# Side-chain replacements in a minibinder against a copper binding protein

The target is a copper binding protein of the plastocyanin/azurin family, from Pseudomonadota.

Target sequence: MRTSRYWILLSLLIAGSSLADTVTVEIKGYQFIPEEVTVKPGDTVQWVNREKRQYHSVWFEELGEPESDYFFPGESTSRQFTQVGSFPYRCGPHPEMTGVVNVEE

Starting binder: QKFFTREETEGMTYEDFLTSLFVAFKDNGVSESDLKALKQLFKLIDRKMSAEILRAIDKAKVQIAEAESIQELLRVAKEFRAEALRIINQ

Backbone model:
């Protein structure tokens, strides 16, 4: 009996873990493709650099977050989204490169 | 076996050079810690770009065009990193 309540809470935590999807945004020609993506809370967005000779980053500057590390051709960076809302971002070195992650129930 | 020709390196913008150097190291099995150090250096170079750093890049371009092994590329990269950090920290 001492452990049954603990295992119920642990089981609920495991059962409450959502199946999270990973959605891919490709980067080519100094563009985020697609520029706008919609995901659900718990999903991960992965940005994949498909350029030949350029590095990029992902920066949620308007949210006051730090710029991601640079990622080079064939590399990727990821972020999990847990809160509903609109999350505009840009590339750090290339401010004309912009995108939006929308998180919707 | 050379990794870059002199014509290729002379025609690169500094961003093309940094990208090509990183990809060459990654494709030749350079450690993840060394690759991370290069990324951090490259971000500092973008923030602190100067004529002195461009001269260090131009010197490194010549040296990589002559490199015939990954060990020679690594030596060039380490020397370039040290020089760039010295310039940035002055």
């Amino acid at each position: 009996m001492r452990t049954s309540r603990y295992w119920i809470l642990l089981s609920l935590l495991i059962a409450g873990s959502s199946l999270a999807d990973t959605v891919t945004v490709e980067i080519k020609g100094y563009q985020f493709i697609p520029e706008e993506v919609t995901v659900k809370p718990g999903d991960t967005v992965q940005w994949v650099n498909r350029e030949k000779r350029q590095y990029h980053s992902v920066w949620f500057e308007e949210l006051g977050e730090p710029e991601s590390d640079y990622f080079f051709p064939g590399e990727s960076t990821s972020r999990q989204f847990t809160q509903v809302g609109s999350f505009p971002y840009r590339c750090g070195p290339h401010p004309e490169m912009t995108g939006v992650v929308n998180v919707e129930e | 076996q050379k990794f870059f020709t002199r014509e290729e390196t002379e025609g690169m913008t500094y961003e093309d050079f940094l990208t090509s150097l990183f990809v060459a190291f990654k494709d030749n099995g350079v450690s993840e810690s060394d690759l991370k150090a290069l990324k951090q250096l490259f971000k500092l170079i973008d923030r602190k770009m100067s004529a002195e750093i461009l001269r260090a890049i131009d010197k490194a371009k010549v040296q990589i065009a002559e490199a015939e092994s990954i060990q020679e590329l690594l030596r060039v990269a380490k020397e370039f990193r040290a020089e760039a950090l010295r310039i940035i920290n002055q």

All structures and binding outcomes here are predictions from modeled interfaces, and none is measured.

## F22S

The binder's F22, on helix 2, rests against target F72 and E75. With serine there, predicted affinity is much lower than for the starting design, our first baseline. No reliable pose emerges, probably because serine is too small to cover F72.

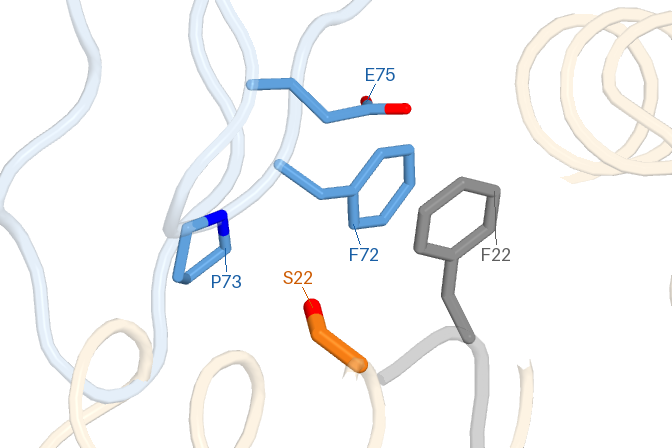
F22S overlaid on the baseline pose, with the old side chain gray, the new one orange, and target F72, P73 and E75 blue. Dashes in these pictures mark polar contacts in a single prediction; the text follows the consensus of the predictions, so the two can differ.

## D46A

On binder helix 3, D46 touches target Y55 and Y70 and hydrogen-bonds to both. The calculation strongly disfavors alanine and cannot place the variant with confidence. The likely cost is the carboxylate, a good acceptor for two tyrosine hydroxyls.

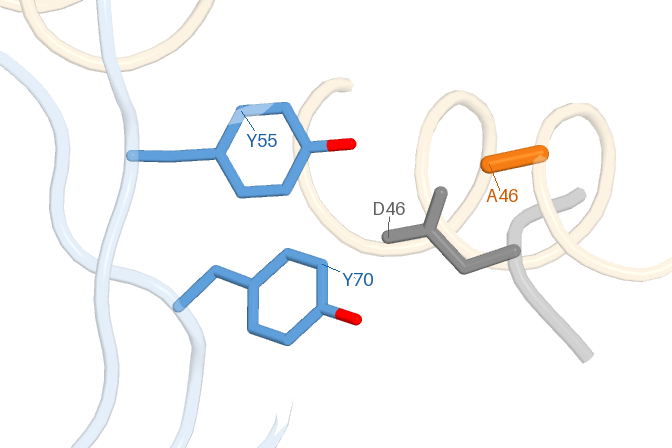
D46A overlaid on the baseline pose, beside target Y55 and Y70.

## F22Y

This replacement adds a hydroxyl to the binder ring lying against target F72 and E75. Predicted affinity is much higher, and the variant becomes the baseline. Y22 keeps both contacts and adds a hydrogen bond to E75, which plausibly explains the gain.

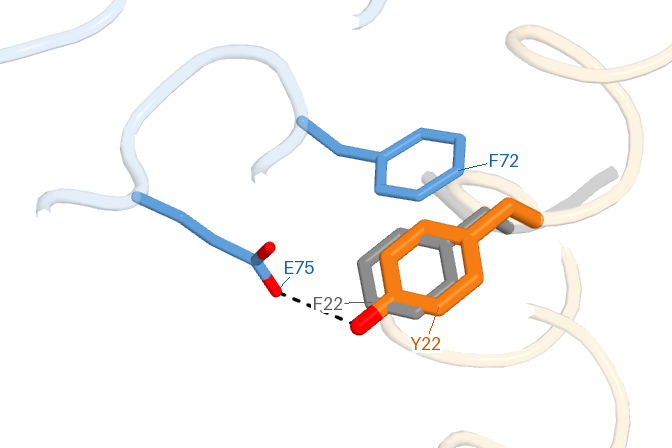
F22Y beside target F72 and E75.

## T19W+Y22M

On helix 2, binder T19 sits against target R53, Q54, F72 and P73, while Y22 meets target F72 and E75. The pair of replacements is strongly disfavored, and the binding pose is uncertain. Tryptophan may crowd the target's loops, and methionine gives up both ring and hydroxyl, but their effects cannot be separated.

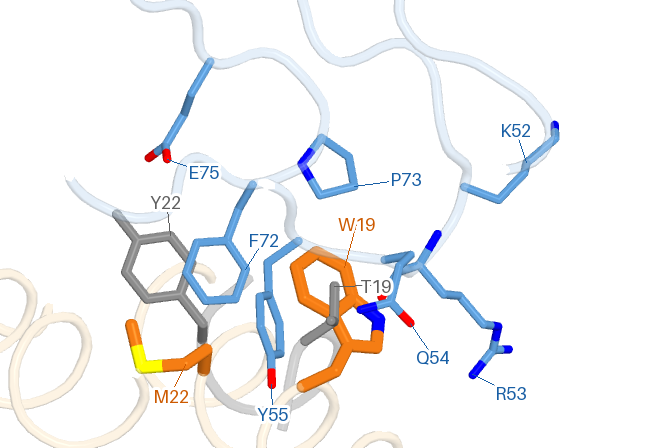
T19W+Y22M with nearby target residues, including R53, Q54, F72, P73 and E75.

## K26H+F42M

Binder K26, on helix 2, forms a salt bridge with target E75, and F42, on helix 3, touches target F72. Predicted affinity comes out much lower. H26 has no lasting contact, and binder E15 and T19 let go of target Q54. M42 reaches target Y55, Y70 and F72, but that wider packing apparently cannot offset the losses.

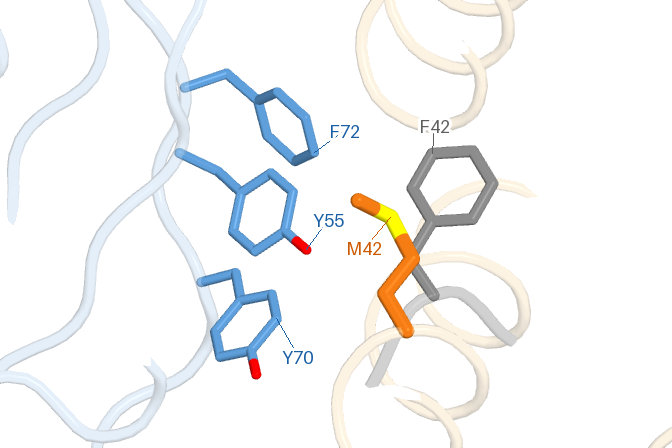
F42M among target Y55, Y70 and F72.

## D46G

Glycine removes the binder side chain that hydrogen-bonds to target Y55 and Y70. The result is a far lower predicted affinity. G46 holds no persistent contact; the missing bonds probably matter, as with alanine, and glycine may also loosen the helix.

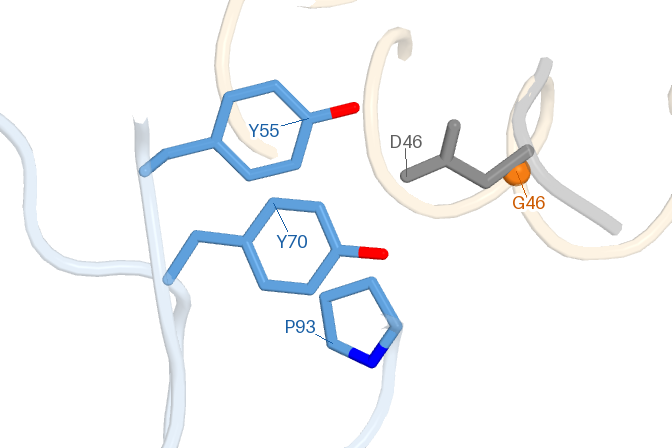
D46G near target Y55, Y70 and P93.

## M12R+T19K

M12, in a binder loop, grazes target R53, which T19 also contacts along with target Q54, F72 and P73. The calculation strongly disfavors this variant and finds no dependable pose. Two new positive charges near R53 could repel it, though either replacement might be responsible.

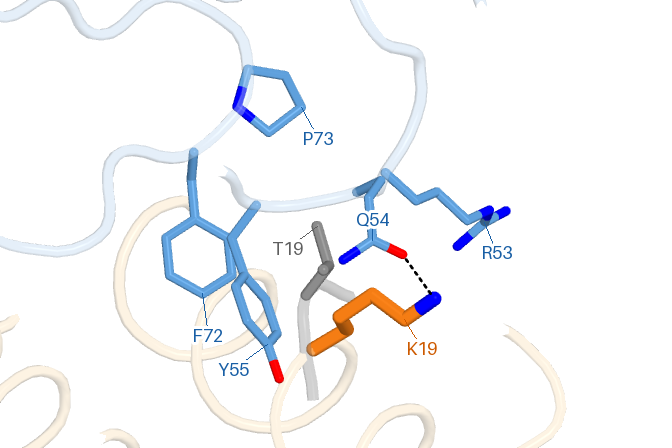
T19K with target R53, Q54, Y55, F72 and P73.

## D46W

Here a large aromatic replaces the binder aspartate bridging target Y55 and Y70. Predicted affinity is much lower, with no convincing placement of the binder. An indole cannot reproduce the carboxylate's hydrogen bonds and may be too bulky.

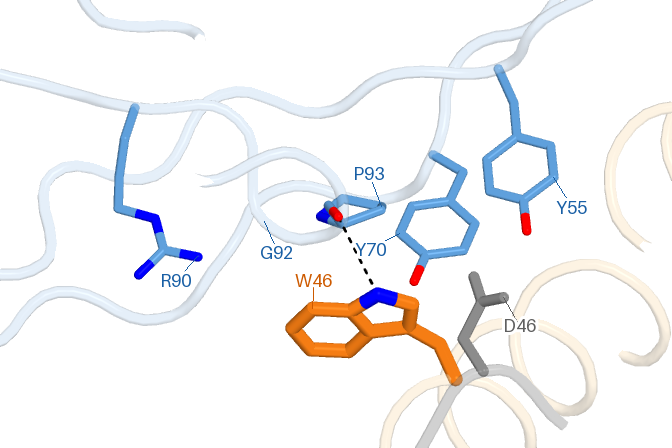
D46W with nearby target residues, including Y55, Y70 and P93.

## K39F

From helix 3, binder K39 hydrogen-bonds to the target's Y70 backbone, lies against its F72 and pairs with its E75. Phenylalanine is heavily disfavored by the calculation. It keeps only the F72 contact, which binder F42 now loses, and binder E32 ends up near target E75. The lysine's charge probably helps offset these neighboring acids.

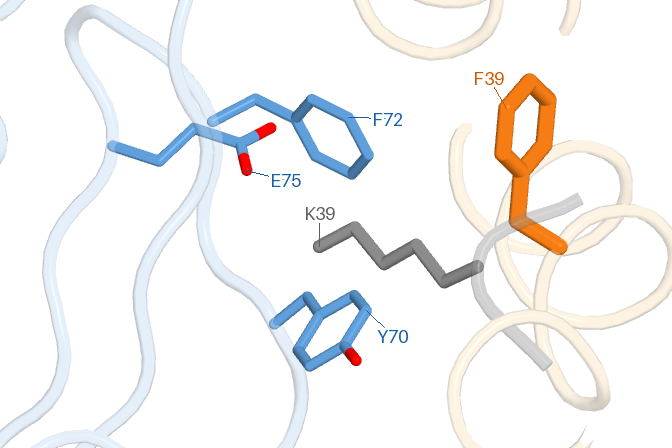
K39F beside target Y70, F72 and E75.

## K26R

Arginine replaces binder K26, a salt-bridge partner of target E75. Predicted affinity is higher, so R26 joins Y22 in the baseline. The bridge persists, and a hydrogen bond forms to the target's P73 backbone, likely because the broad guanidinium group can serve both partners.

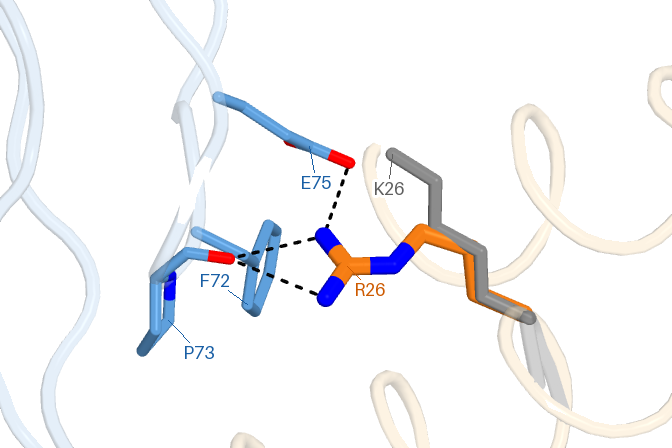
K26R with target F72, P73 and E75.

## M49W

M49 lies in a binder loop and makes no consistent contact with the target. Tryptophan gives a lower predicted affinity. It makes none either, so the contacts do not explain the result.

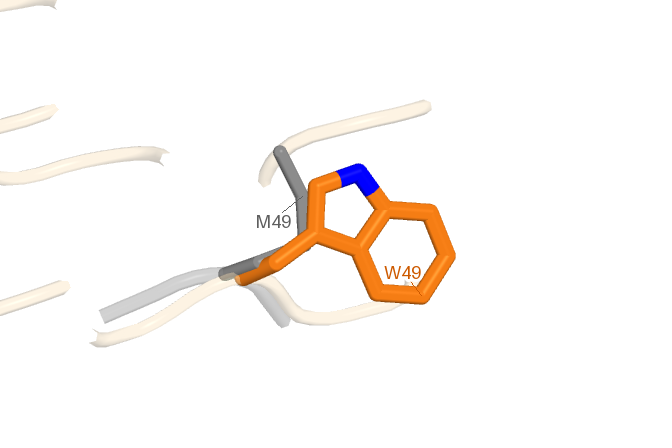
M49W, with no target residue close enough to draw.

## K43L

In this baseline, K43 on binder helix 3 hydrogen-bonds to the target's S68 backbone and leans on its Y70. The calculation strongly disfavors leucine. L43 still touches Y70, which suggests that the charged, hydrogen-bonding tip matters beyond packing alone.

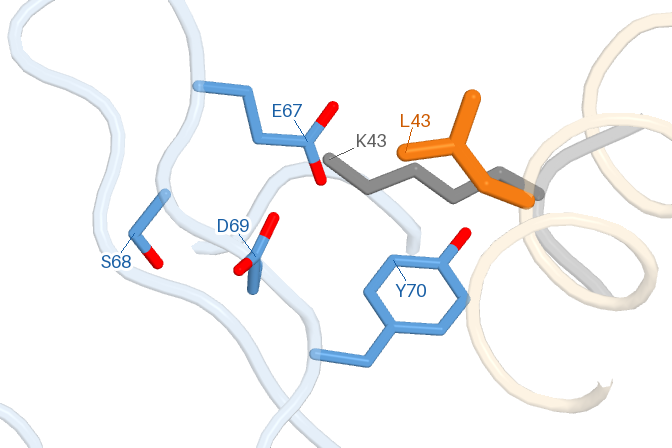
K43L alongside target E67, S68, D69 and Y70.

## Y14W

Binder Y14, on helix 2, only brushes target Y55. Predicted affinity is lower with tryptophan, whose contact remains marginal. The larger ring may shift the fit of helix 3, since binder F42 and D46 lose packing against target Y70 and Y55, respectively, and binder K43 loses its bond to target S68.

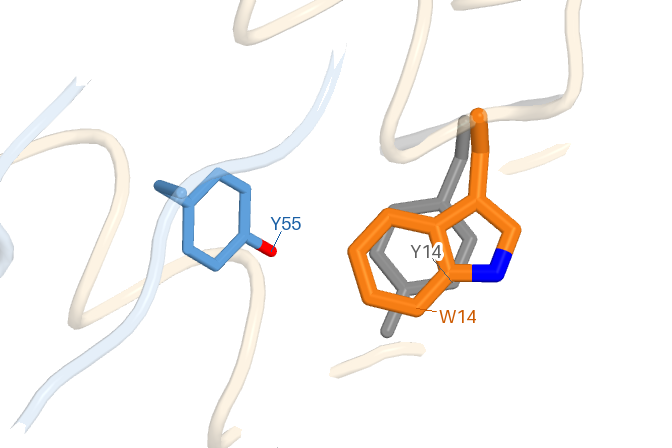
Y14W near target Y55.

## D16E+K39R

Binder D16, on helix 2, touches target R53, while K39 engages target Y70, F72 and E75. The calculation favors this pair, and both replacements enter the baseline. E16 still touches R53; R39 keeps F72 but trades the other partners for a salt bridge with target D69. Binder T19 gains a hydrogen bond to the target's Y55 backbone, while binder E15 loses its bond to target Q54 and binder Y22 parts from E75. The longer side chains may allow a better overall seating, but neither can be credited alone.

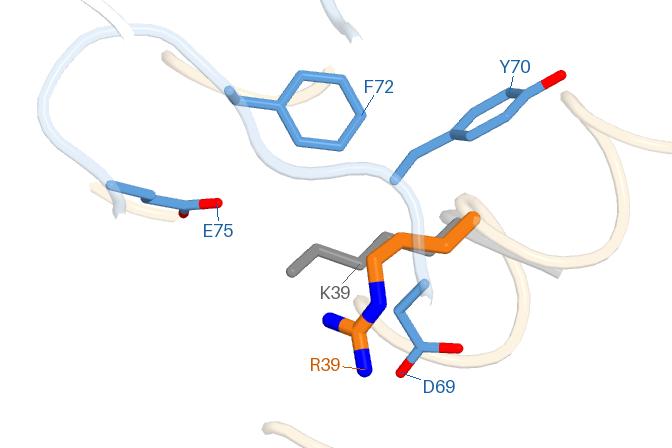
K39R with target D69, Y70, F72 and E75.

## F42R

The binder's F42 now lies against target Y70 and F72. With arginine, predicted affinity is far lower. R42 touches target Y55 and Y70 but leaves F72, and binder R39 and K43 lose their salt bridges to target D69 and E67. Despite polar contacts gained elsewhere, another cation here seems to unsettle helix 3.

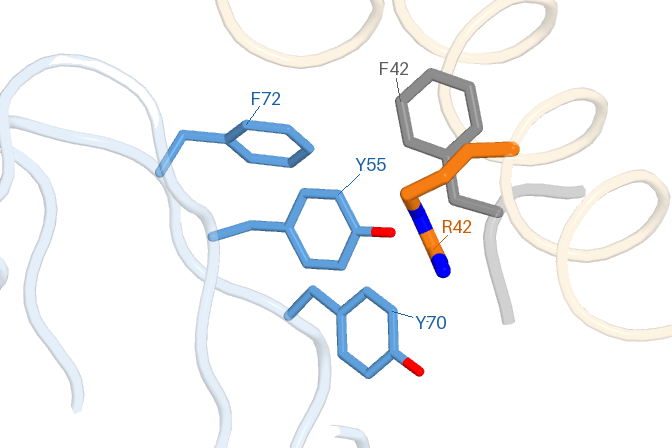
F42R among target Y55, Y70 and F72.

## M12Q+T19L

Binder M12 skims target R53, and T19 adds its bond with the target's Y55 backbone to its usual packing. Together these replacements are strongly disfavored by the calculation. Q12 has no stable contact, while L19 keeps target R53, F72 and P73 but loses Q54 and the backbone bond. Binder E15 and E16 also lose contacts. Threonine's small size and hydroxyl may suit this spot, though T19 is never replaced alone.

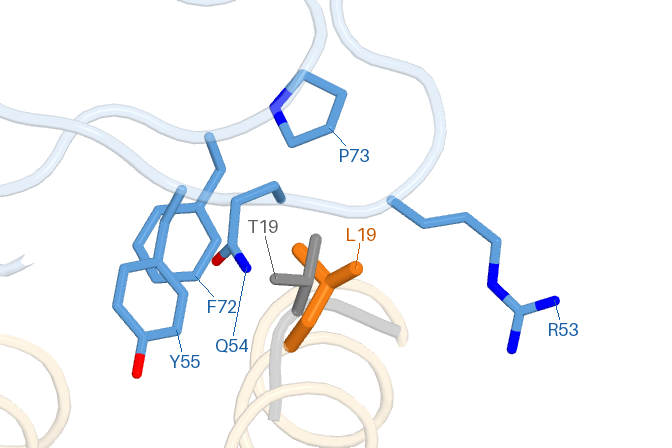
T19L with target R53, Q54, Y55, F72 and P73.

## L18F

L18, on binder helix 2, makes only glancing contact with target Y55 in this baseline. Predicted affinity is essentially unchanged with phenylalanine, so leucine stays. F18 packs against Y55, and binder E15 regains its bond to target Q54, but the added contacts bring no clear benefit.

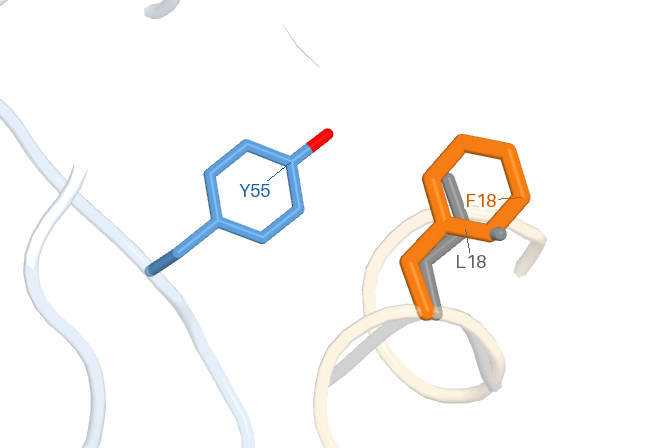
L18F beside target Y55.

## K43T+D46L

Binder K43 pairs with target E67, bonds to the target's S68 backbone and touches its D69 and Y70; D46 bonds to target Y55 and Y70. This variant has a much lower predicted affinity. T43 retains only Y70, and L46 touches both tyrosines without hydrogen bonding. Lost polar interactions are the likely cause, consistent with the single replacements at both positions.

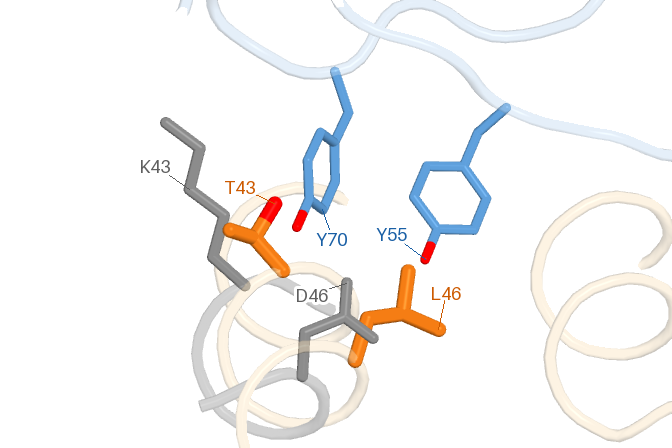
K43T+D46L near target Y55 and Y70, with the baseline binder overlaid on the variant's pose.

## What the target wants from a binder

The best design carries D16E+F22Y+K26R+K39R, and its predicted affinity is much higher than the starting design's, with a confidently modeled interface.

Final binder: QKFFTREETEGMTYEEFLTSLYVAFRDNGVSESDLKALRQLFKLIDRKMSAEILRAIDKAKVQIAEAESIQELLRVAKEFRAEALRIINQ

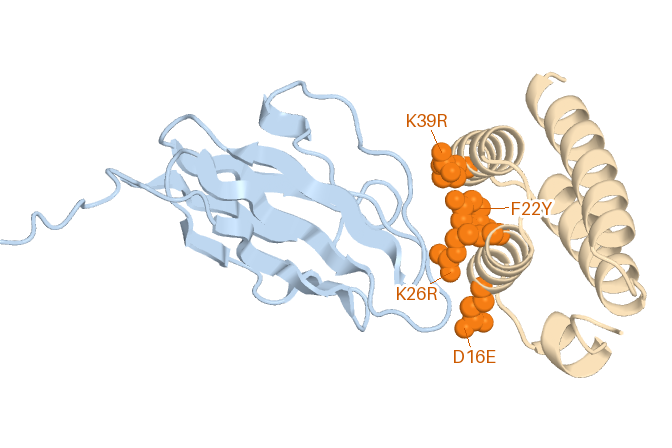
The final complex, with the target pale blue, the binder pale orange and side chains that differ from the start as orange spheres.

The predictions favor aromatic rings against target F72: tyrosine at binder position 22 and phenylalanine at 42. Tyrosine's advantage is seen before its hydrogen bond to target E75 disappears, so the hydroxyl's final value is uncertain. At binder position 46 they favor aspartate, which bonds to target Y55 and Y70.

Around this center, they favor long, positive binder side chains facing the target's acids: R26 toward E75, R39 toward D69, and K43 and R47 toward E67. Near target R53, binder T19 and an acidic residue at 16 appear suitable, although the evidence comes from paired replacements.

The calculations argue against shrinking binder position 22, removing the carboxylate at 46, putting hydrophobic residues at 39 or 43, or adding positive charge at 42. Larger rings at the more peripheral positions 14, 18 and 49 bring no predicted gain.